Designing a nanobody against a bacterial HMA domain-containing protein

The surface that this nanobody covers on its target, a bacterial HMA domain-containing protein, is made up mainly of a helix, the loop leading into it and a neighbouring strand. None of these binders has been made or tested; all structures and binding effects are computed.

Target sequence: MKSIVLALATALTATAAWAGEQTVIVEVTGLTCPSCPYIAADAIKSLETVQILEVDYDAAAQLARYTVTYDDDVTSAAAVATASDGFGYPGRIVGDDGS

Starting nanobody sequence: EVQLVESGGGLVQAGGSLRLFCAASGFTLRDYLTAWLRQAPGKRREWVALIFENGDTDYADSVKDRFTISRDNAKNTVSLQMNSLKPEDTAIYFCARMTLTNPTLWGQGTQVTVSS

Co-folded model of the target and the binder:
């Protein structure tokens, strides 16, 4: 049994090859209505390569935080963050305000 | 198998009316927010009308008072009644299931063409 084959396969699956894909949290506010977080999510996902992995919707605070992935060769964090602005749902990237 | 199938599109003269249908299989439409969206040539996709799980509706300003969304829970369909059609309404119309993490499940779309 050659362990080389198994070790080579696991090395090829290492996440070190994530060039281009980014993950950000977009905080969207102004979600004053029941449909608002759905419209904002659709606007964000309409961008090329963008996926929503998770959402934390706080109806009392009228905001949601979307965990979003995108290919930074195709779109940008700024584009993702502002995707819902045109609907009146301002967005921003969170989680990079100092550690 | 989960799918949405749009129908009822076609060619209609300006000022005319058309009714679109969206049939769901593999899931119950009543449990989700359902939307009609449209995409005209060379333009970004825009929302048109929404119907909520509880039956409440909402419309884009451009179609308000002309379009009516409704749902038939017994038939598991959503429809869009389009009245007073304008050439600007020409688009491919899509029915979509919306969620917060998986916001769309799309049908193939149905073409609506409004001639002047």
């Amino acid at each position: 049994m050659k362990s080389i084959v198994l070790a080579l396969a696991t090395a090829l699956t290492a996440t070190a090859a994530w060039a281009g894909e980014q993950t950000v949290i977009v905080e969207v506010t102004g979600l004053t209505c029941p449909s608002c977080p759905y419209i904002a999510a659709d606007a964000i996902k309409s961008l090329e390569t963008v996926q929503i992995l998770e959402v934390d919707y706080d109806a009392a605070a009228q905001l949601a935080r979307y965990t979003v992935t995108y290919d930074d060769d195709v779109t940008s964090a700024a584009a993702v963050a502002t995707a819902s602005d045109g609907f009146g749902y301002p967005g921003r990237i969170v989680g990079d305000d100092g550690s | 198998e989960v799918q949405l199938v749009e129908s009822g599109g076609g060619l209609v003269q300006a000022g005319g009316s058309l009714r679109l249908f969206c049939a769901a299989s593999g899931f119950t439409l009543r449990d989700y927010l359902t939307a009609w969206l449209r995409q005209a040539p060379g333009k970004r996709r825009e929302w048109v009308a929404l119907i909520f799980e509880n039956g409440d509706t909402d419309y884009a300003d451009s179609v308000k008072d002309r379009f009516t969304i409704s749902r038939d829970n017994a038939k598991n369909t959503v429809s869009l009644q389009m009245n007073s059609l304008k050439p600007e309404d020409t688009a491919i119309y899509f029915c979509a299931r919306m969620t917060l993490t998986n916001p769309t499940l799309w049908g193939q779309g149905t073409q609506v063409t409004v001639s002047s």

Residues are numbered sequentially along each chain, not by an antibody scheme. On the target, the loop supplies P34, the helix S35, P37, Y38, I39, D42 and K45, and the strand I52, E54 and V55. The starting nanobody meets the helix with CDR1, the loop and the start of the helix with CDR2, and both helix and strand with CDR3. Its framework residue R45 forms a salt bridge with target D42. Each design is built on and compared with the baseline, the best design so far.

We begin with D58E in CDR2, where the aspartate only grazes target S35. Our model suggests that this edit hinders recognition of the target. The variant cannot be placed reliably, so contacts do not explain why the longer acid does worse. D58 stays.

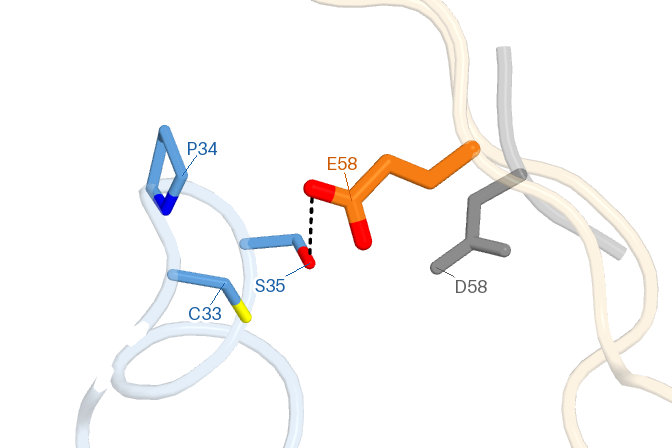
D58E beside target C33, P34 and S35, with the old side chain in gray, the new one in orange and target residues in blue. The close-ups each come from a single predicted structure, whose polar contacts are dashed; the discussion ignores those that don't recur across predictions.

L33I alters the CDR1 leucine that rests against target Y38. The binder bearing it is predicted to perform like the baseline, and the edit is not kept. I33 still meets Y38, and binder D58 settles against target S35. The tyrosine ring seems indifferent to where this aliphatic neighbour branches.

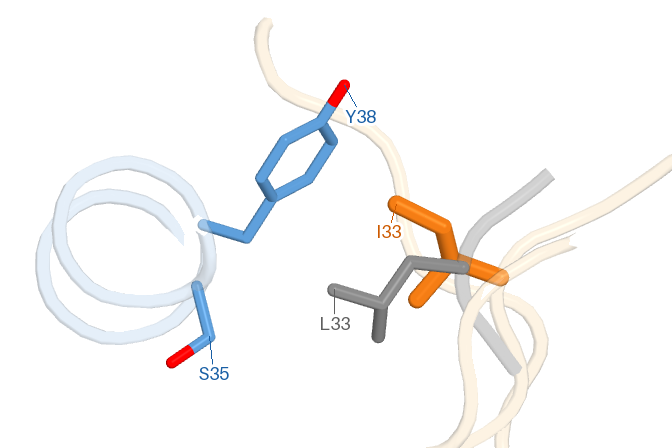
L33I with target S35 and Y38.

L50F replaces a CDR2 leucine that just brushes target S35. Predicted binding rises, and this design becomes the baseline. F50 lies against both S35 and I39 of the target. The larger ring probably fills space that leucine leaves open, burying some of the hydrophobic surface of I39.

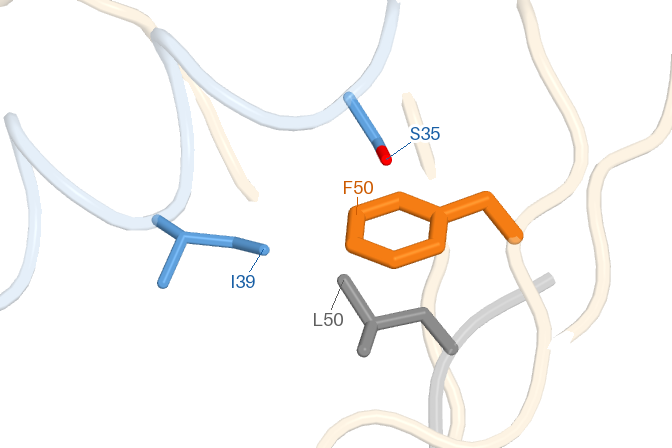
L50F with target S35 and I39.

F50H + N102F changes that ring, which touches target S35 and I39, along with a CDR3 asparagine linked to target K45 by a backbone hydrogen bond. Our model suggests that the pair greatly hinders recognition, and the baseline stands. No dependable bound structure emerges. Histidine may be too polar beside I39, or phenylalanine too bulky near K45, but the effects cannot be separated.

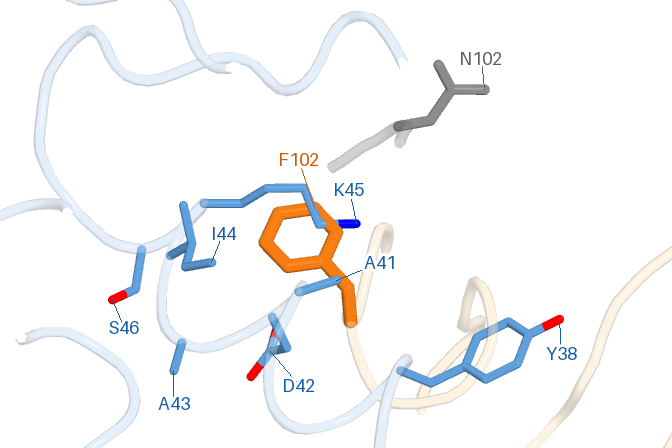
N102F laid onto the earlier design's pose, near target Y38, D42 and K45.

F50L + F52Y takes the same ring away from target S35 and I39, and adds a hydroxyl to the CDR2 phenylalanine lying against target P34 and S35. This binder is predicted to fall far short of the baseline, and its position on the target is uncertain. Undoing L50F plausibly accounts for some of the loss, so we learn little about tyrosine itself.

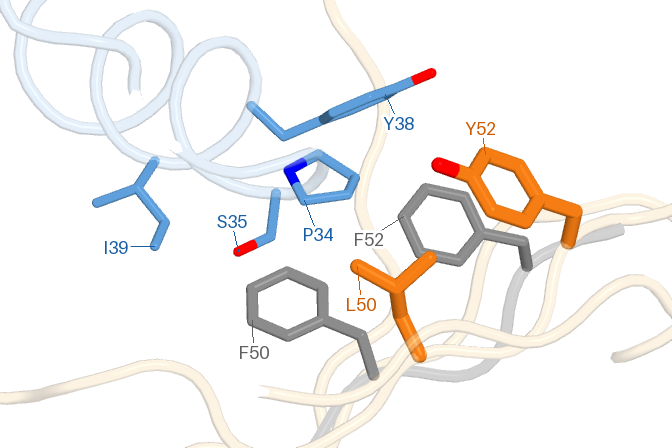
F50L + F52Y with target P34, S35, Y38 and I39.

L33M + M98H edits residues that both touch target Y38, with M98 of CDR3 also reaching target D42. Computed binding drops, and neither edit is kept. M33 and H98 both meet Y38, but H98 no longer reaches D42. A polar imidazole may suit this spot less well than an aliphatic chain, though the flexible methionine at position 33 could also contribute.

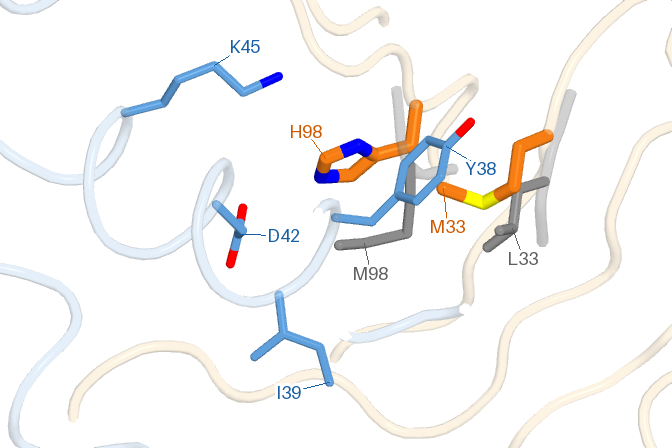
L33M + M98H with target Y38, I39, D42 and K45.

In D58E + M98V, the outgoing aspartate now has a hydrogen bond to target S35, and the methionine contacts target Y38 and D42. Our model suggests that the pair enhances recognition, and both edits enter the baseline. E58 lies against target P34 and hydrogen-bonds to the backbone and side chain of S35, while V98 keeps only the Y38 contact. Evidently position 98 need not touch D42. Recall that D58E alone lowers predicted binding in the starting design. Glutamate's extra reach may pay only with F50 or V98 present, or valine may supply the gain.

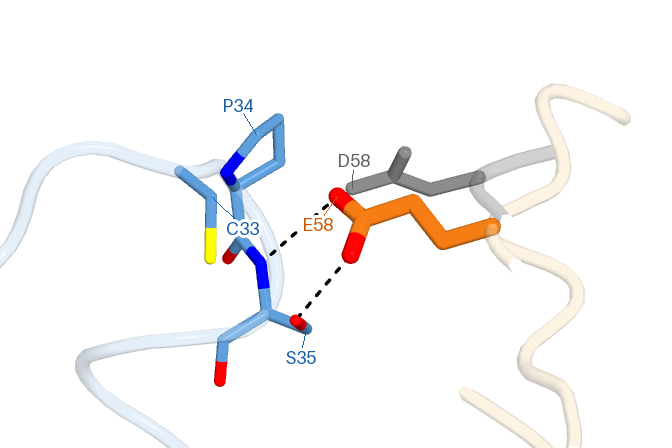
D58E with target C33, P34 and S35.

V98S + T101K replaces the valine against target Y38 and a CDR3 threonine that now sits against target I52. The binder bearing these edits is predicted to underperform the baseline badly. S98 hardly reaches Y38, and K101 lies along target E54 and V55 instead of I52. Lost hydrophobic cover on the tyrosine is a likely cause, although the changed strand contact may matter too.

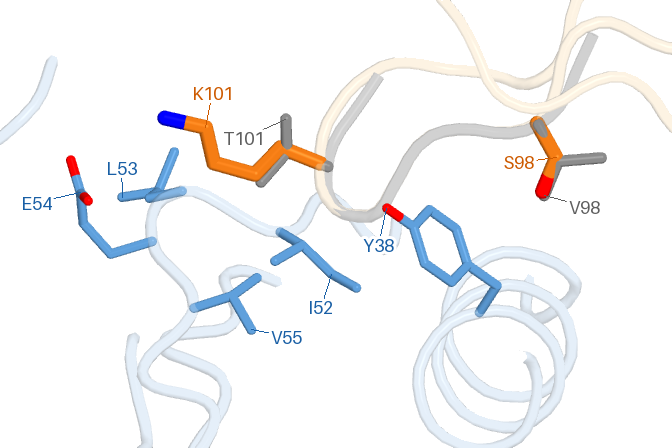
V98S + T101K with target Y38, I52, E54 and V55.

F50L + F52W returns to the CDR2 rings, the first touching target S35 and I39, the second target P34 and S35. Modelled binding drops sharply, and both phenylalanines stay. W52 keeps its predecessor's partners and adds target Y38, but L50 loses I39 and only skims S35, and binder E58 loses its contact with P34. A bigger ring at position 52 apparently cannot make up for the missing ring at 50, and it may crowd its neighbours.

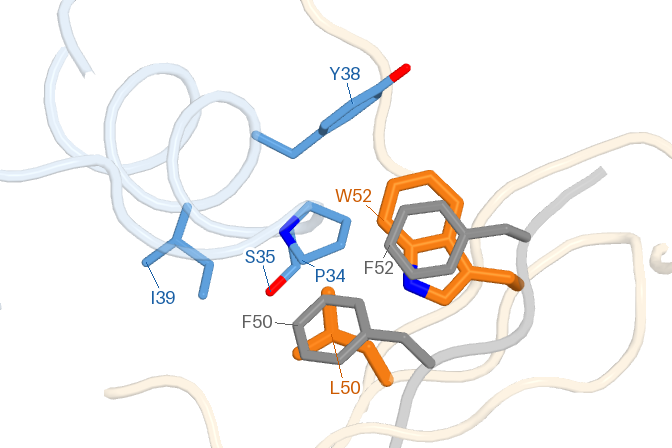
F50L + F52W with target P34, S35, Y38 and I39.

L100I alters the CDR3 leucine that bridges helix and strand by touching target P37, Y38 and V55. Our model suggests that it has little effect on recognition, so leucine remains. I100 keeps Y38 and V55, trades P37 for target A41 and Y66, and makes a backbone hydrogen bond with target K45. Gains and losses seem to cancel: new contacts need not improve a design.

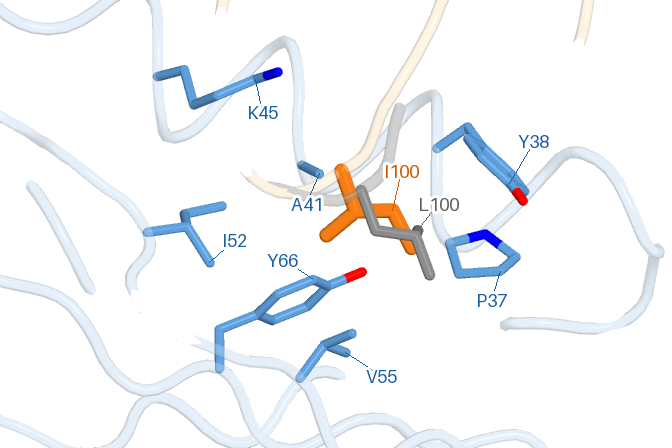
L100I with target P37, Y38, A41, K45, V55 and Y66.

E58Y + V98F puts aromatic rings in place of the glutamate at target P34 and S35 and the valine at target Y38. This binder is expected to perform far below the baseline. With no trustworthy placement, there are no new contacts to read. Tyrosine may fail to reproduce the carboxylate's hydrogen bonds, and phenylalanine may be too large for valine's space.

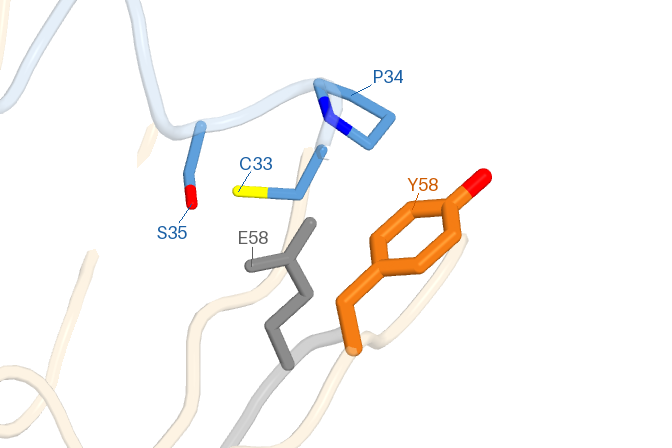
E58Y with target C33, P34 and S35.

F50M changes only the ring that lies against target S35 and I39. Predicted binding falls steeply, and F50 stays. M50 touches the same residues, so the identity of its partners does not explain the loss. A flat, rigid ring probably covers this patch better than a flexible chain, which also fits its advantage over leucine.

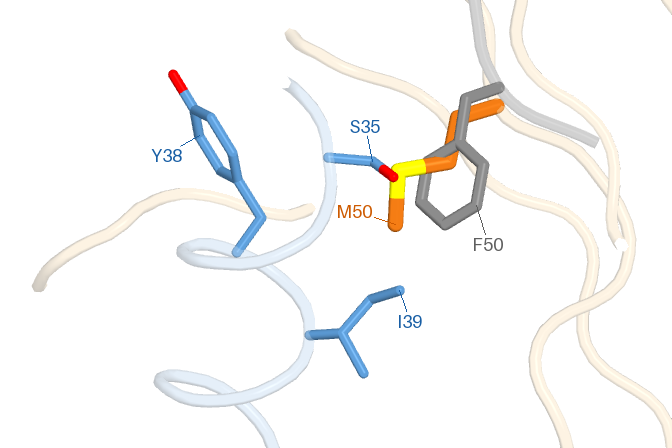
F50M with target S35, Y38 and I39.

L33N + N102H replaces the leucine against target Y38 and the asparagine with the backbone hydrogen bond to target K45. Our model suggests that recognition is essentially unchanged, and the baseline stands. N33 hydrogen-bonds to Y38, and H102 preserves the backbone bond. Tyrosine offers both a ring and a hydroxyl, so a polar contact may substitute for a nonpolar one here.

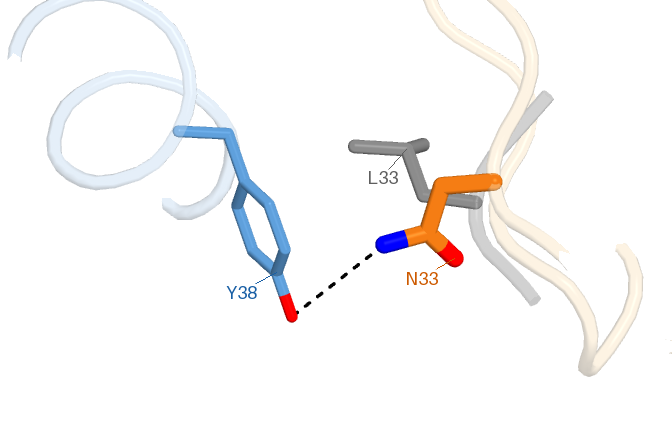
L33N with target Y38.

L100Y + N102D edits the leucine touching target P37, Y38 and V55, together with that same asparagine at target K45. The binder bearing the pair is predicted to outperform the baseline, and takes its place. Y100 keeps leucine's partners and adds a backbone hydrogen bond with K45, while D102 retains its own. The ring may fill the space between helix and strand more fully, and the acid may attract the lysine's positive charge. Neither edit is tried alone, so neither can take the credit.

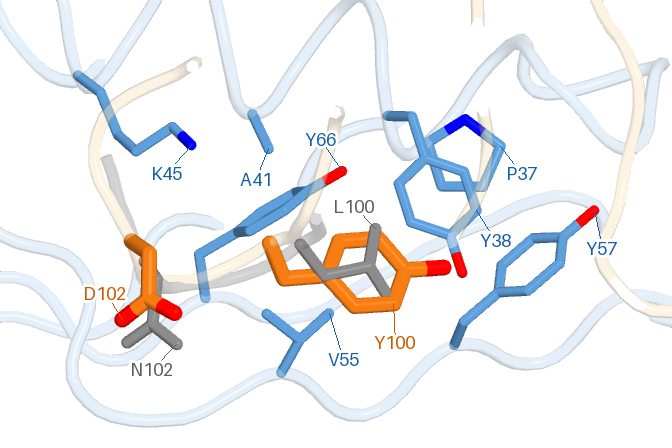
L100Y + N102D with target P37, Y38, K45 and V55.

T101N + T104I changes two CDR3 threonines, the first resting on target I52 and the second hydrogen-bonded to target D42. Computed binding drops greatly, and both threonines stay. N101 still meets I52, whereas I104 touches D42 without the hydrogen bond. Covering a carboxylate with hydrocarbon while removing its partner is probably costly, though T101N may share the blame.

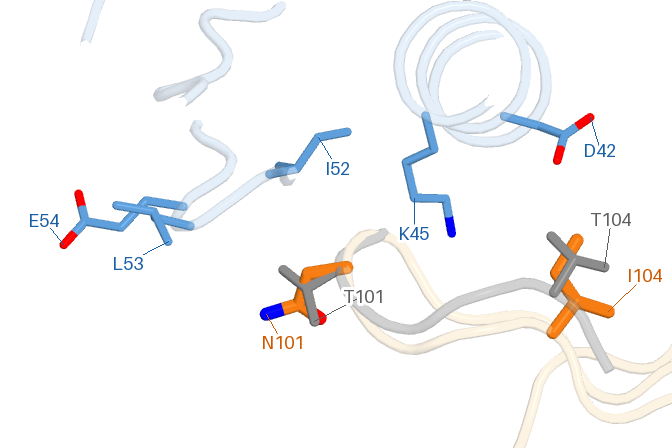
T101N + T104I with target D42, K45 and I52.

T99W replaces a CDR3 threonine that has a backbone hydrogen bond with target K45. Our model suggests that the edit severely hinders recognition, and T99 stays. The bound arrangement is too uncertain to offer an explanation, but a bulky indole could distort the loop that faces K45.

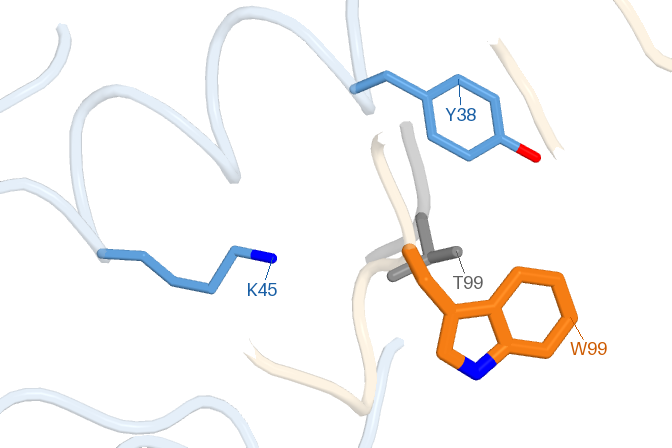
T99W with target Y38 and K45.

The best design overall carries L50F + D58E + M98V + L100Y + N102D. It is predicted to bind far better than the starting nanobody, with moderate confidence in the modelled interface.

Final sequence: EVQLVESGGGLVQAGGSLRLFCAASGFTLRDYLTAWLRQAPGKRREWVAFIFENGDTEYADSVKDRFTISRDNAKNTVSLQMNSLKPEDTAIYFCARVTYTDPTLWGQGTQVTVSS

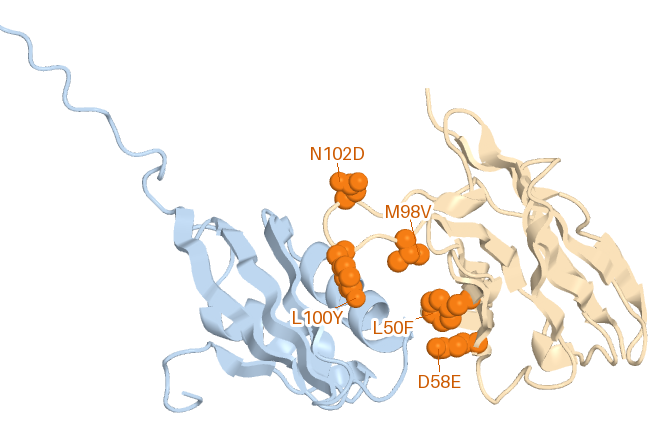
The whole final complex, with the target in pale blue, the binder in pale orange and the side chains that differ from the start as orange spheres.

Around the start of the target helix, the predictions favor a phenylalanine at binder position 50, against target S35 and I39. This is the clearest preference, since single edits show leucine and methionine both doing worse. Beside it, binder F52 covers target P34, S35 and Y38, and framework W47 meets target I39 and D42. A glutamate at binder position 58 hydrogen-bonds to S35, but is favored only in the company of F50 and V98.

Around target Y38, the predictions favor a compact hydrophobic residue at binder position 98 and tolerate leucine, isoleucine or asparagine at 33. They favor binder Y100, spanning helix and strand, paired with D102. Binder positions 99, 100 and 102 hold target K45 through backbone hydrogen bonds, while T101 rests on target I52 and T104 hydrogen-bonds to target D42. The predictions argue directly against losing the ring at 50 or placing tryptophan at 99. On the weaker evidence of paired edits, they also argue against serine or a ring at 98, tyrosine at 58 and a nonpolar residue at 104.